User: The target is a DUF503 domain-containing protein from Actinomycetota.

Target sequence: MPAFVCLIEVRLHLNDSHDLKGKRKLLHSLKAQLRQRFGASVAEVDGHDTWQRTTLVCALVGGGDVGRRADDLERHVEARCPDGCIFERDLLSLADIRG

Starting minibinder: IIFEFFVNLFRRRMQQRRASAASEEDEEELLEQQERDEVVLKEYLDEIAAAVAAGASSSEIKKYFDNYRNKYKDTGSEFLLFTLSVIYNLVLAM

Every structure and binding outcome here comes from prediction, not measurement. In the first round, what happens with binder Phe5 to Arg and Phe82 to His?

Advisor: The pair is predicted to bind far more weakly. In the starting design, Phe5 in binder helix 1 rests against target Leu92 and Ile97, while Phe82 in helix 4 covers the target's strand residues Ser41 to Ala43 and Val57 to Ala59. The variant cannot be placed reliably. Polar side chains probably suit these largely nonpolar surfaces poorly, though this round cannot separate the mutations. The start remains the running best.

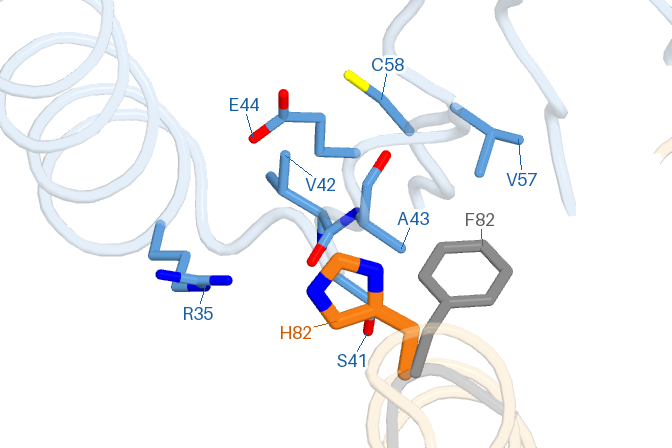
Binder Phe82 to His, overlaid on the earlier pose, with the old side chain gray, the new one orange, and target residues including Ser41, Ala43 and Val57 blue. Here and below, any dashes link polar atoms that lie close in one sampled model; the description keeps to bonds found in a majority of the models.

User: What about Phe6 to Arg?

Advisor: Computed binding is about the same. Binder Phe6 touches target Ile97, whereas Arg finds no lasting partner, which suggests the ring is dispensable here. The mutation is not kept.

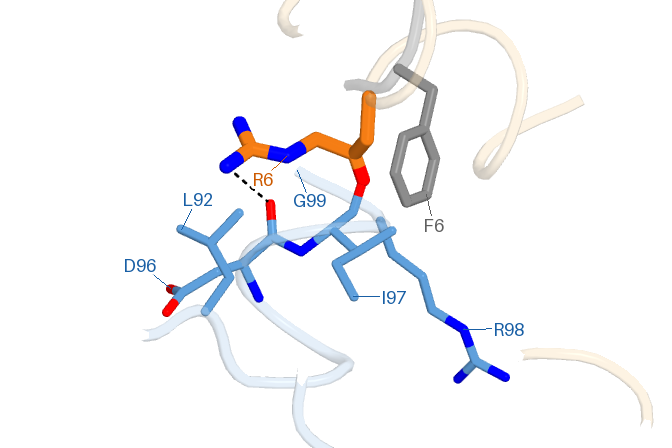
Binder Phe6 to Arg, near target Leu92, Asp96, Ile97 and Arg98.

User: And Ile1 to Ser?

Advisor: It ranks higher and becomes the running best. At the binder's N-terminus, Ile only grazes target Arg98, and Ser only grazes Ile97. Elsewhere, binder Ile2, Phe6 and Phe79 gain packing against target Leu94, Val5 and Ala43, respectively. A small polar end may let the binder settle better.

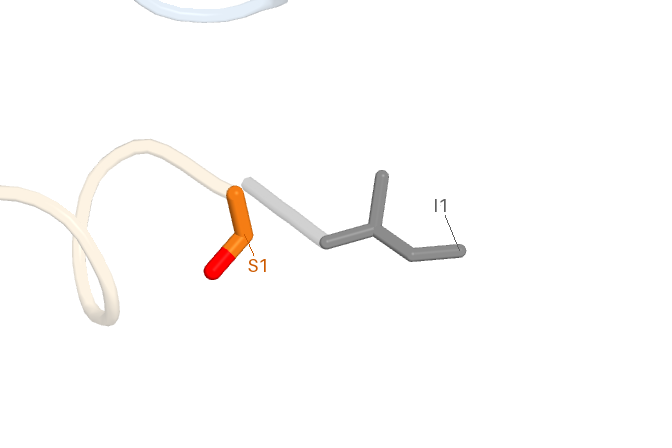
Binder Ile1 to Ser, with no target residue near enough to draw.

User: What does Ser1 to Phe do?

Advisor: Computed binding goes down. Like Ser, Phe merely brushes target Ile97, but binder Phe6 loses target Val5, and binder Phe79 loses target Ala43 and Val45. Hydrophobic bulk seems to have little to bury itself against here. Ser1 stays.

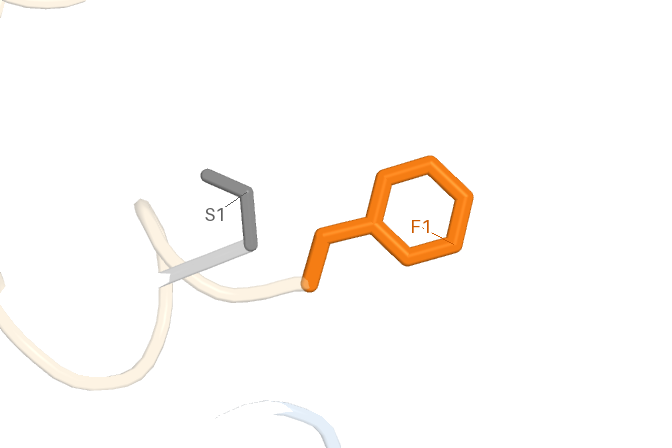
Binder Ser1 to Phe, with no target residue within drawing range.

User: How do Ser85 to Val and Leu90 to Lys fare together?

Advisor: They rank far lower and are dropped. In binder helix 4, Ser85 hydrogen-bonds to target Ser41, and Leu90 sits against target Val5 and Val61. The variant has no dependable docked arrangement. Losing the hydroxyl, putting a charge among valines, or both could be responsible.

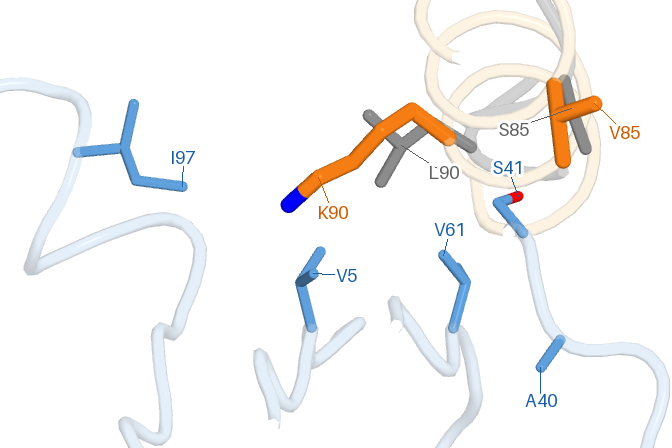
Binder Ser85 to Val and Leu90 to Lys, overlaid on the earlier pose, with target Val5, Ser41, Val61 and Ile97.

User: What about Phe5 to Leu with Ser85 to Asn?

Advisor: This variant is predicted to bind more weakly. Binder Leu5 keeps the contact with target Leu92 and adds Ile97, and binder Asn85 still hydrogen-bonds to target Ser41. However, binder Phe6 and Phe79 come away from target Val5 and Ala43. Neither mutation can be blamed alone, and neither is kept.

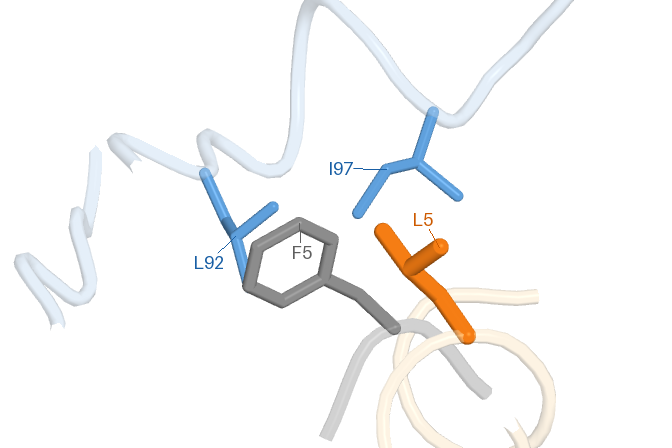
Binder Phe5 to Leu beside target Leu92 and Ile97, with the old binder overlaid on the new pose.

User: And Glu78 to Tyr with Phe82 to Tyr?

Advisor: Computed binding goes down sharply. Glu78, in binder helix 4, forms a salt bridge with target Lys31, lies against Ala43 and Glu44, and hydrogen-bonds to the Glu44 backbone. With it and binder Phe82 both replaced, no trustworthy pose emerges. The lost charge or the added bulk might be the cause. The running best is unchanged.

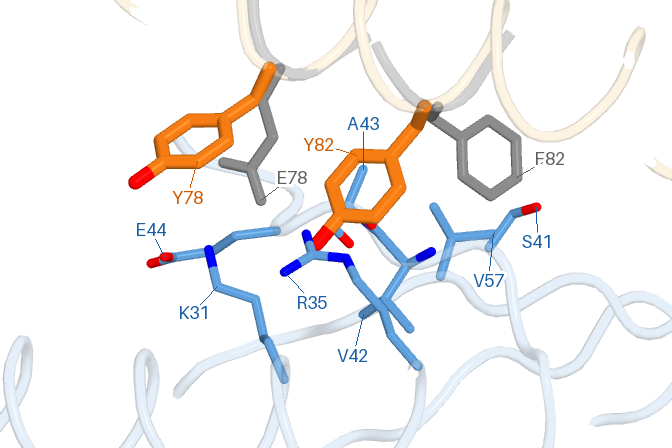
Binder Glu78 to Tyr and Phe82 to Tyr, overlaid on the earlier pose, with target Lys31, Arg35, Ser41 and Glu44.

User: What happens with Phe5 to Tyr and Phe79 to Ile?

Advisor: The pair is computed to be favorable, and both enter the running best. Binder Tyr5 reaches target Ile97 as well as Leu92. In helix 4, binder Ile79 keeps target Val45 but gives up Ala43. Binder Arg17 and Ser20 also gain hydrogen bonds to target His48 and Asp46, respectively. This round alone cannot say which mutation helps.

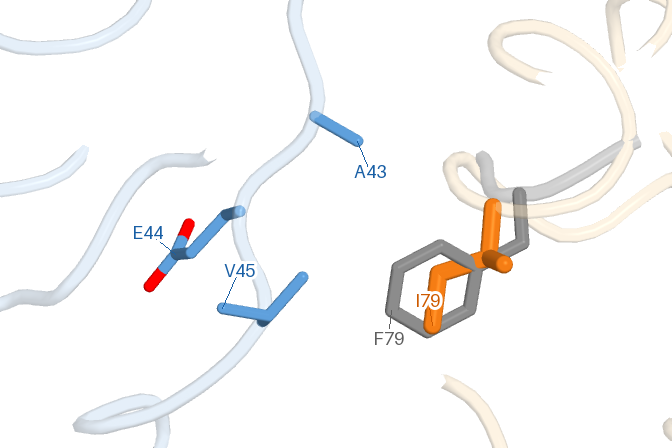
Binder Phe79 to Ile, near target Ala43, Glu44 and Val45.

User: How about Glu78 to His?

Advisor: It is predicted to bind far more weakly, so Glu78 stays. In the running best, binder Glu78 pairs with both Lys31 and Arg35 on a target helix and hydrogen-bonds to the target's Glu44 backbone. His only skims target Ala43 and Glu44, and the hydrogen bonds from binder Arg17 and Ser20 vanish too. A mostly neutral ring apparently cannot replace a carboxylate beside these positive charges.

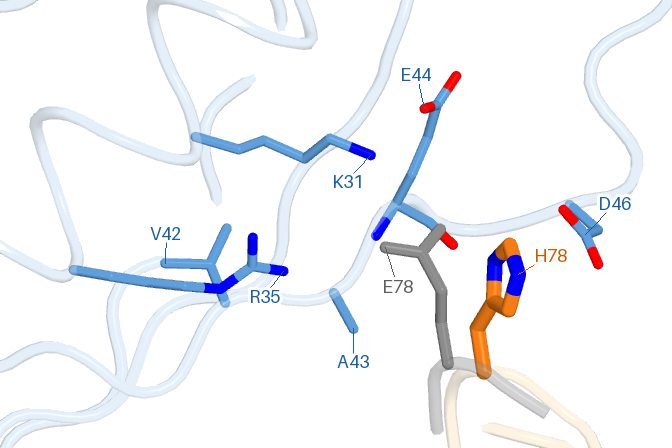
Binder Glu78 to His, with target Lys31, Arg35, Ala43 and Glu44.

User: What does Tyr5 to Phe do?

Advisor: Computed binding goes up by a large margin, making this the running best. Either ring lies on target Leu92 and Ile97, a nonpolar patch that may disfavor the hydroxyl. Binder Ser1 gains a backbone hydrogen bond with target Arg98, binder Arg13 a salt bridge with target Glu9, and binder Gln16 packing against target Val45, though binder Ile2 and Leu90 lose some packing. Only Ile79 now differs from the running best after round three, so Phe79 to Ile is computed to be favorable on its own.

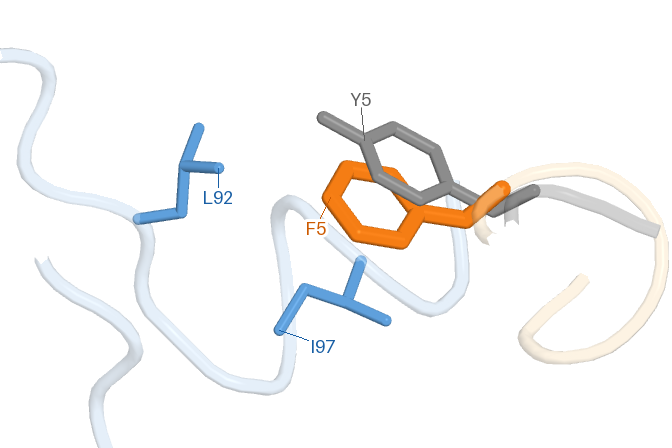
Binder Tyr5 to Phe, beside target Leu92 and Ile97.

User: And Phe82 to His by itself?

Advisor: It ranks far lower and is dropped. Binder Phe82 spans the target strands around Val42 and Cys58, and with His the binder has no reliable placement. The smaller, more polar ring probably covers that surface poorly. This mutation could be enough to explain the first round, leaving the effect of binder Arg5 unknown.

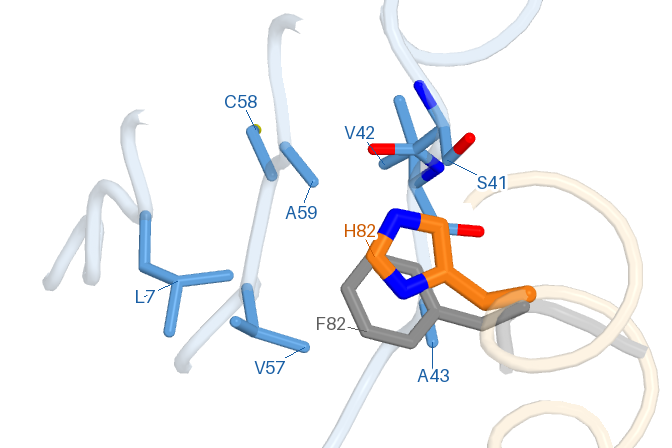
Binder Phe82 to His, overlaid on the earlier pose, with target Leu7, Ser41 to Ala43 and Val57 to Ala59.

User: What about Phe82 to Tyr by itself?

Advisor: The ranking hardly moves, and Phe82 stays. Tyr covers the same target residues, suggesting that a six-membered aromatic ring is what matters. Binder Arg13 loses its salt bridge and Ser20 its hydrogen bond, while Arg17 and Ser20 gain packing. This points to Glu78 to Tyr as the likelier problem in round seven, although the rest of the binder differs somewhat.

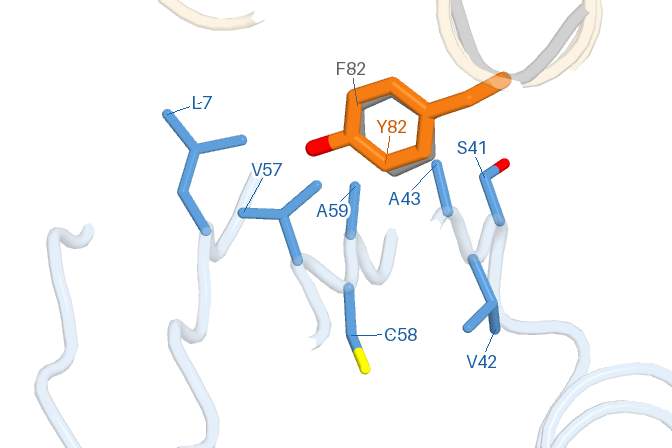
Binder Phe82 to Tyr, with target Leu7, Ser41 to Ala43 and Val57 to Ala59.

User: How does Ser85 to Thr fare?

Advisor: Predicted binding is essentially level. Binder Ser85 hydrogen-bonds to target Ser41, while Thr hardly reaches it, so that bond seems to contribute little. Ser85 is retained.

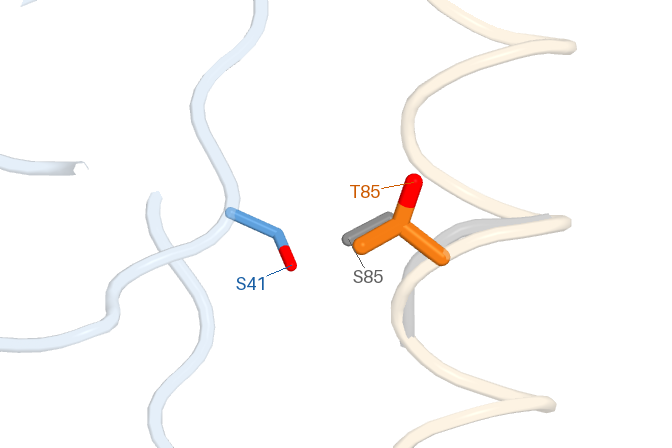
Binder Ser85 to Thr, next to target Ser41.

User: And Arg13 to Met?

Advisor: It is computed to be about neutral and is not kept. In binder helix 1, Met loses the salt bridge to target Glu9 but lies across target Val45 and Val57 as Arg does. The nonpolar stretch of the side chain may be sufficient.

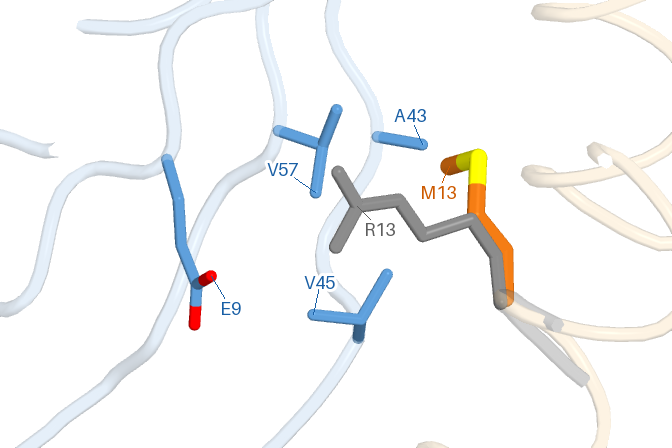
Binder Arg13 to Met, with target Glu9, Ala43, Val45 and Val57.

User: What happens with Val86 to Thr?

Advisor: Computed binding holds roughly steady. In binder helix 4, Thr keeps Val's contact with target Ala59 and adds a hydrogen bond to target Ser41. The cost of taking a hydroxyl out of water may offset that bond. Val86 stays.

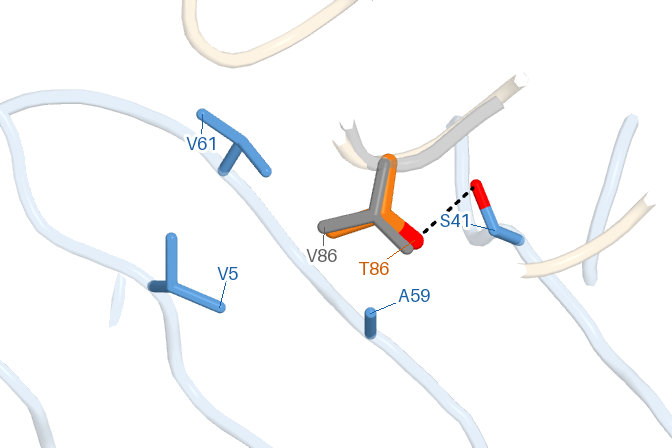
Binder Val86 to Thr, with target Val5, Ser41, Ala59 and Val61.

User: And Val86 to Leu?

Advisor: It ranks about the same and is not carried forward. Binder Leu86 reaches target Val5 as well as Ala59, and its backbone hydrogen-bonds to target Ser41, but binder Leu90 loses target Val61. The gains and the loss may cancel.

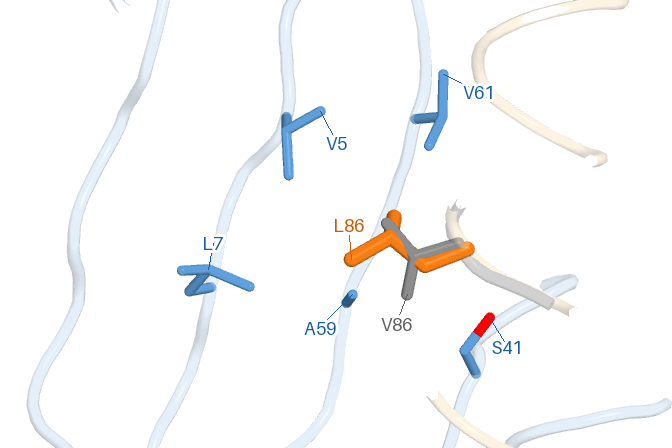
Binder Val86 to Leu, with target Val5, Leu7, Ser41, Ala59 and Val61.

User: What about Ala22 to Asn?

Advisor: There is little change in predicted binding. Ala22, in a binder loop, scarcely meets target Asp49, whereas Asn rests against it and forms a hydrogen bond. Water probably competes for such a peripheral bond. Ala22 stays.

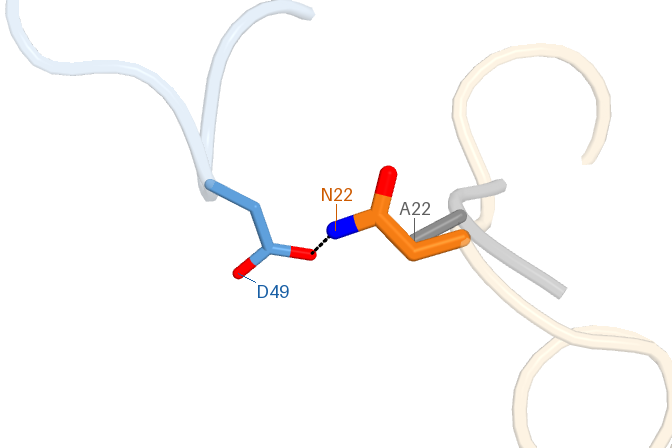
Binder Ala22 to Asn, beside target Asp49.

User: Which design is best overall?

Advisor: The running best from round ten, which carries Ile1 to Ser and Phe79 to Ile and is predicted to bind far more tightly than the start.

Its sequence: SIFEFFVNLFRRRMQQRRASAASEEDEEELLEQQERDEVVLKEYLDEIAAAVAAGASSSEIKKYFDNYRNKYKDTGSEILLFTLSVIYNLVLAM

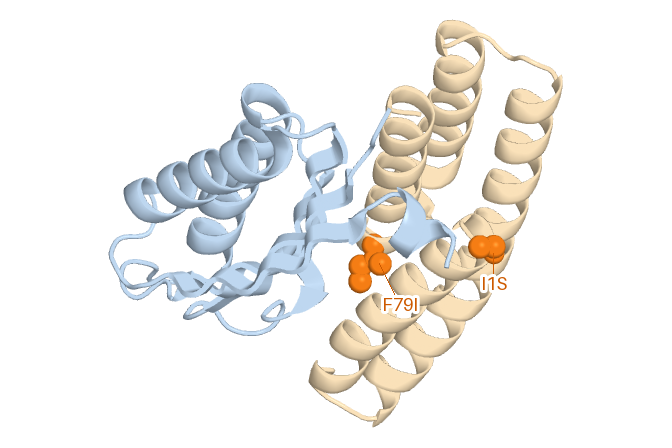
The whole final complex, with the target pale blue, the binder pale orange, and side chains that differ from the start as orange spheres.

User: What does this target want from a binder?

Advisor: The predictions favor nonpolar packing across the target's strands, with a negative charge alongside. The clearest anchors are in binder helix 4: Glu78, facing target Lys31 and Arg35, and Phe or Tyr at position 82, over target Ser41 to Ala43 and Val57 to Ala59. They also favor Ile over Phe at binder position 79, against target Val45; Phe over Tyr at binder position 5, against target Leu92 and Ile97; and a small polar Ser at the binder's N-terminus.

Other binder positions are more permissive: 13 accepts Arg or Met, 85 Ser or Thr, and 86 Val, Thr or Leu. Extra hydrogen bonds from positions 22 or 86 bring no clear computed gain.

The predictions argue against His at binder position 78 or 82 and bulky hydrophobic residues at position 1. Binder Leu90, on target Val61, Leu94 and Ile97, is probably best left nonpolar, though the evidence against Lys there comes only from a paired mutation.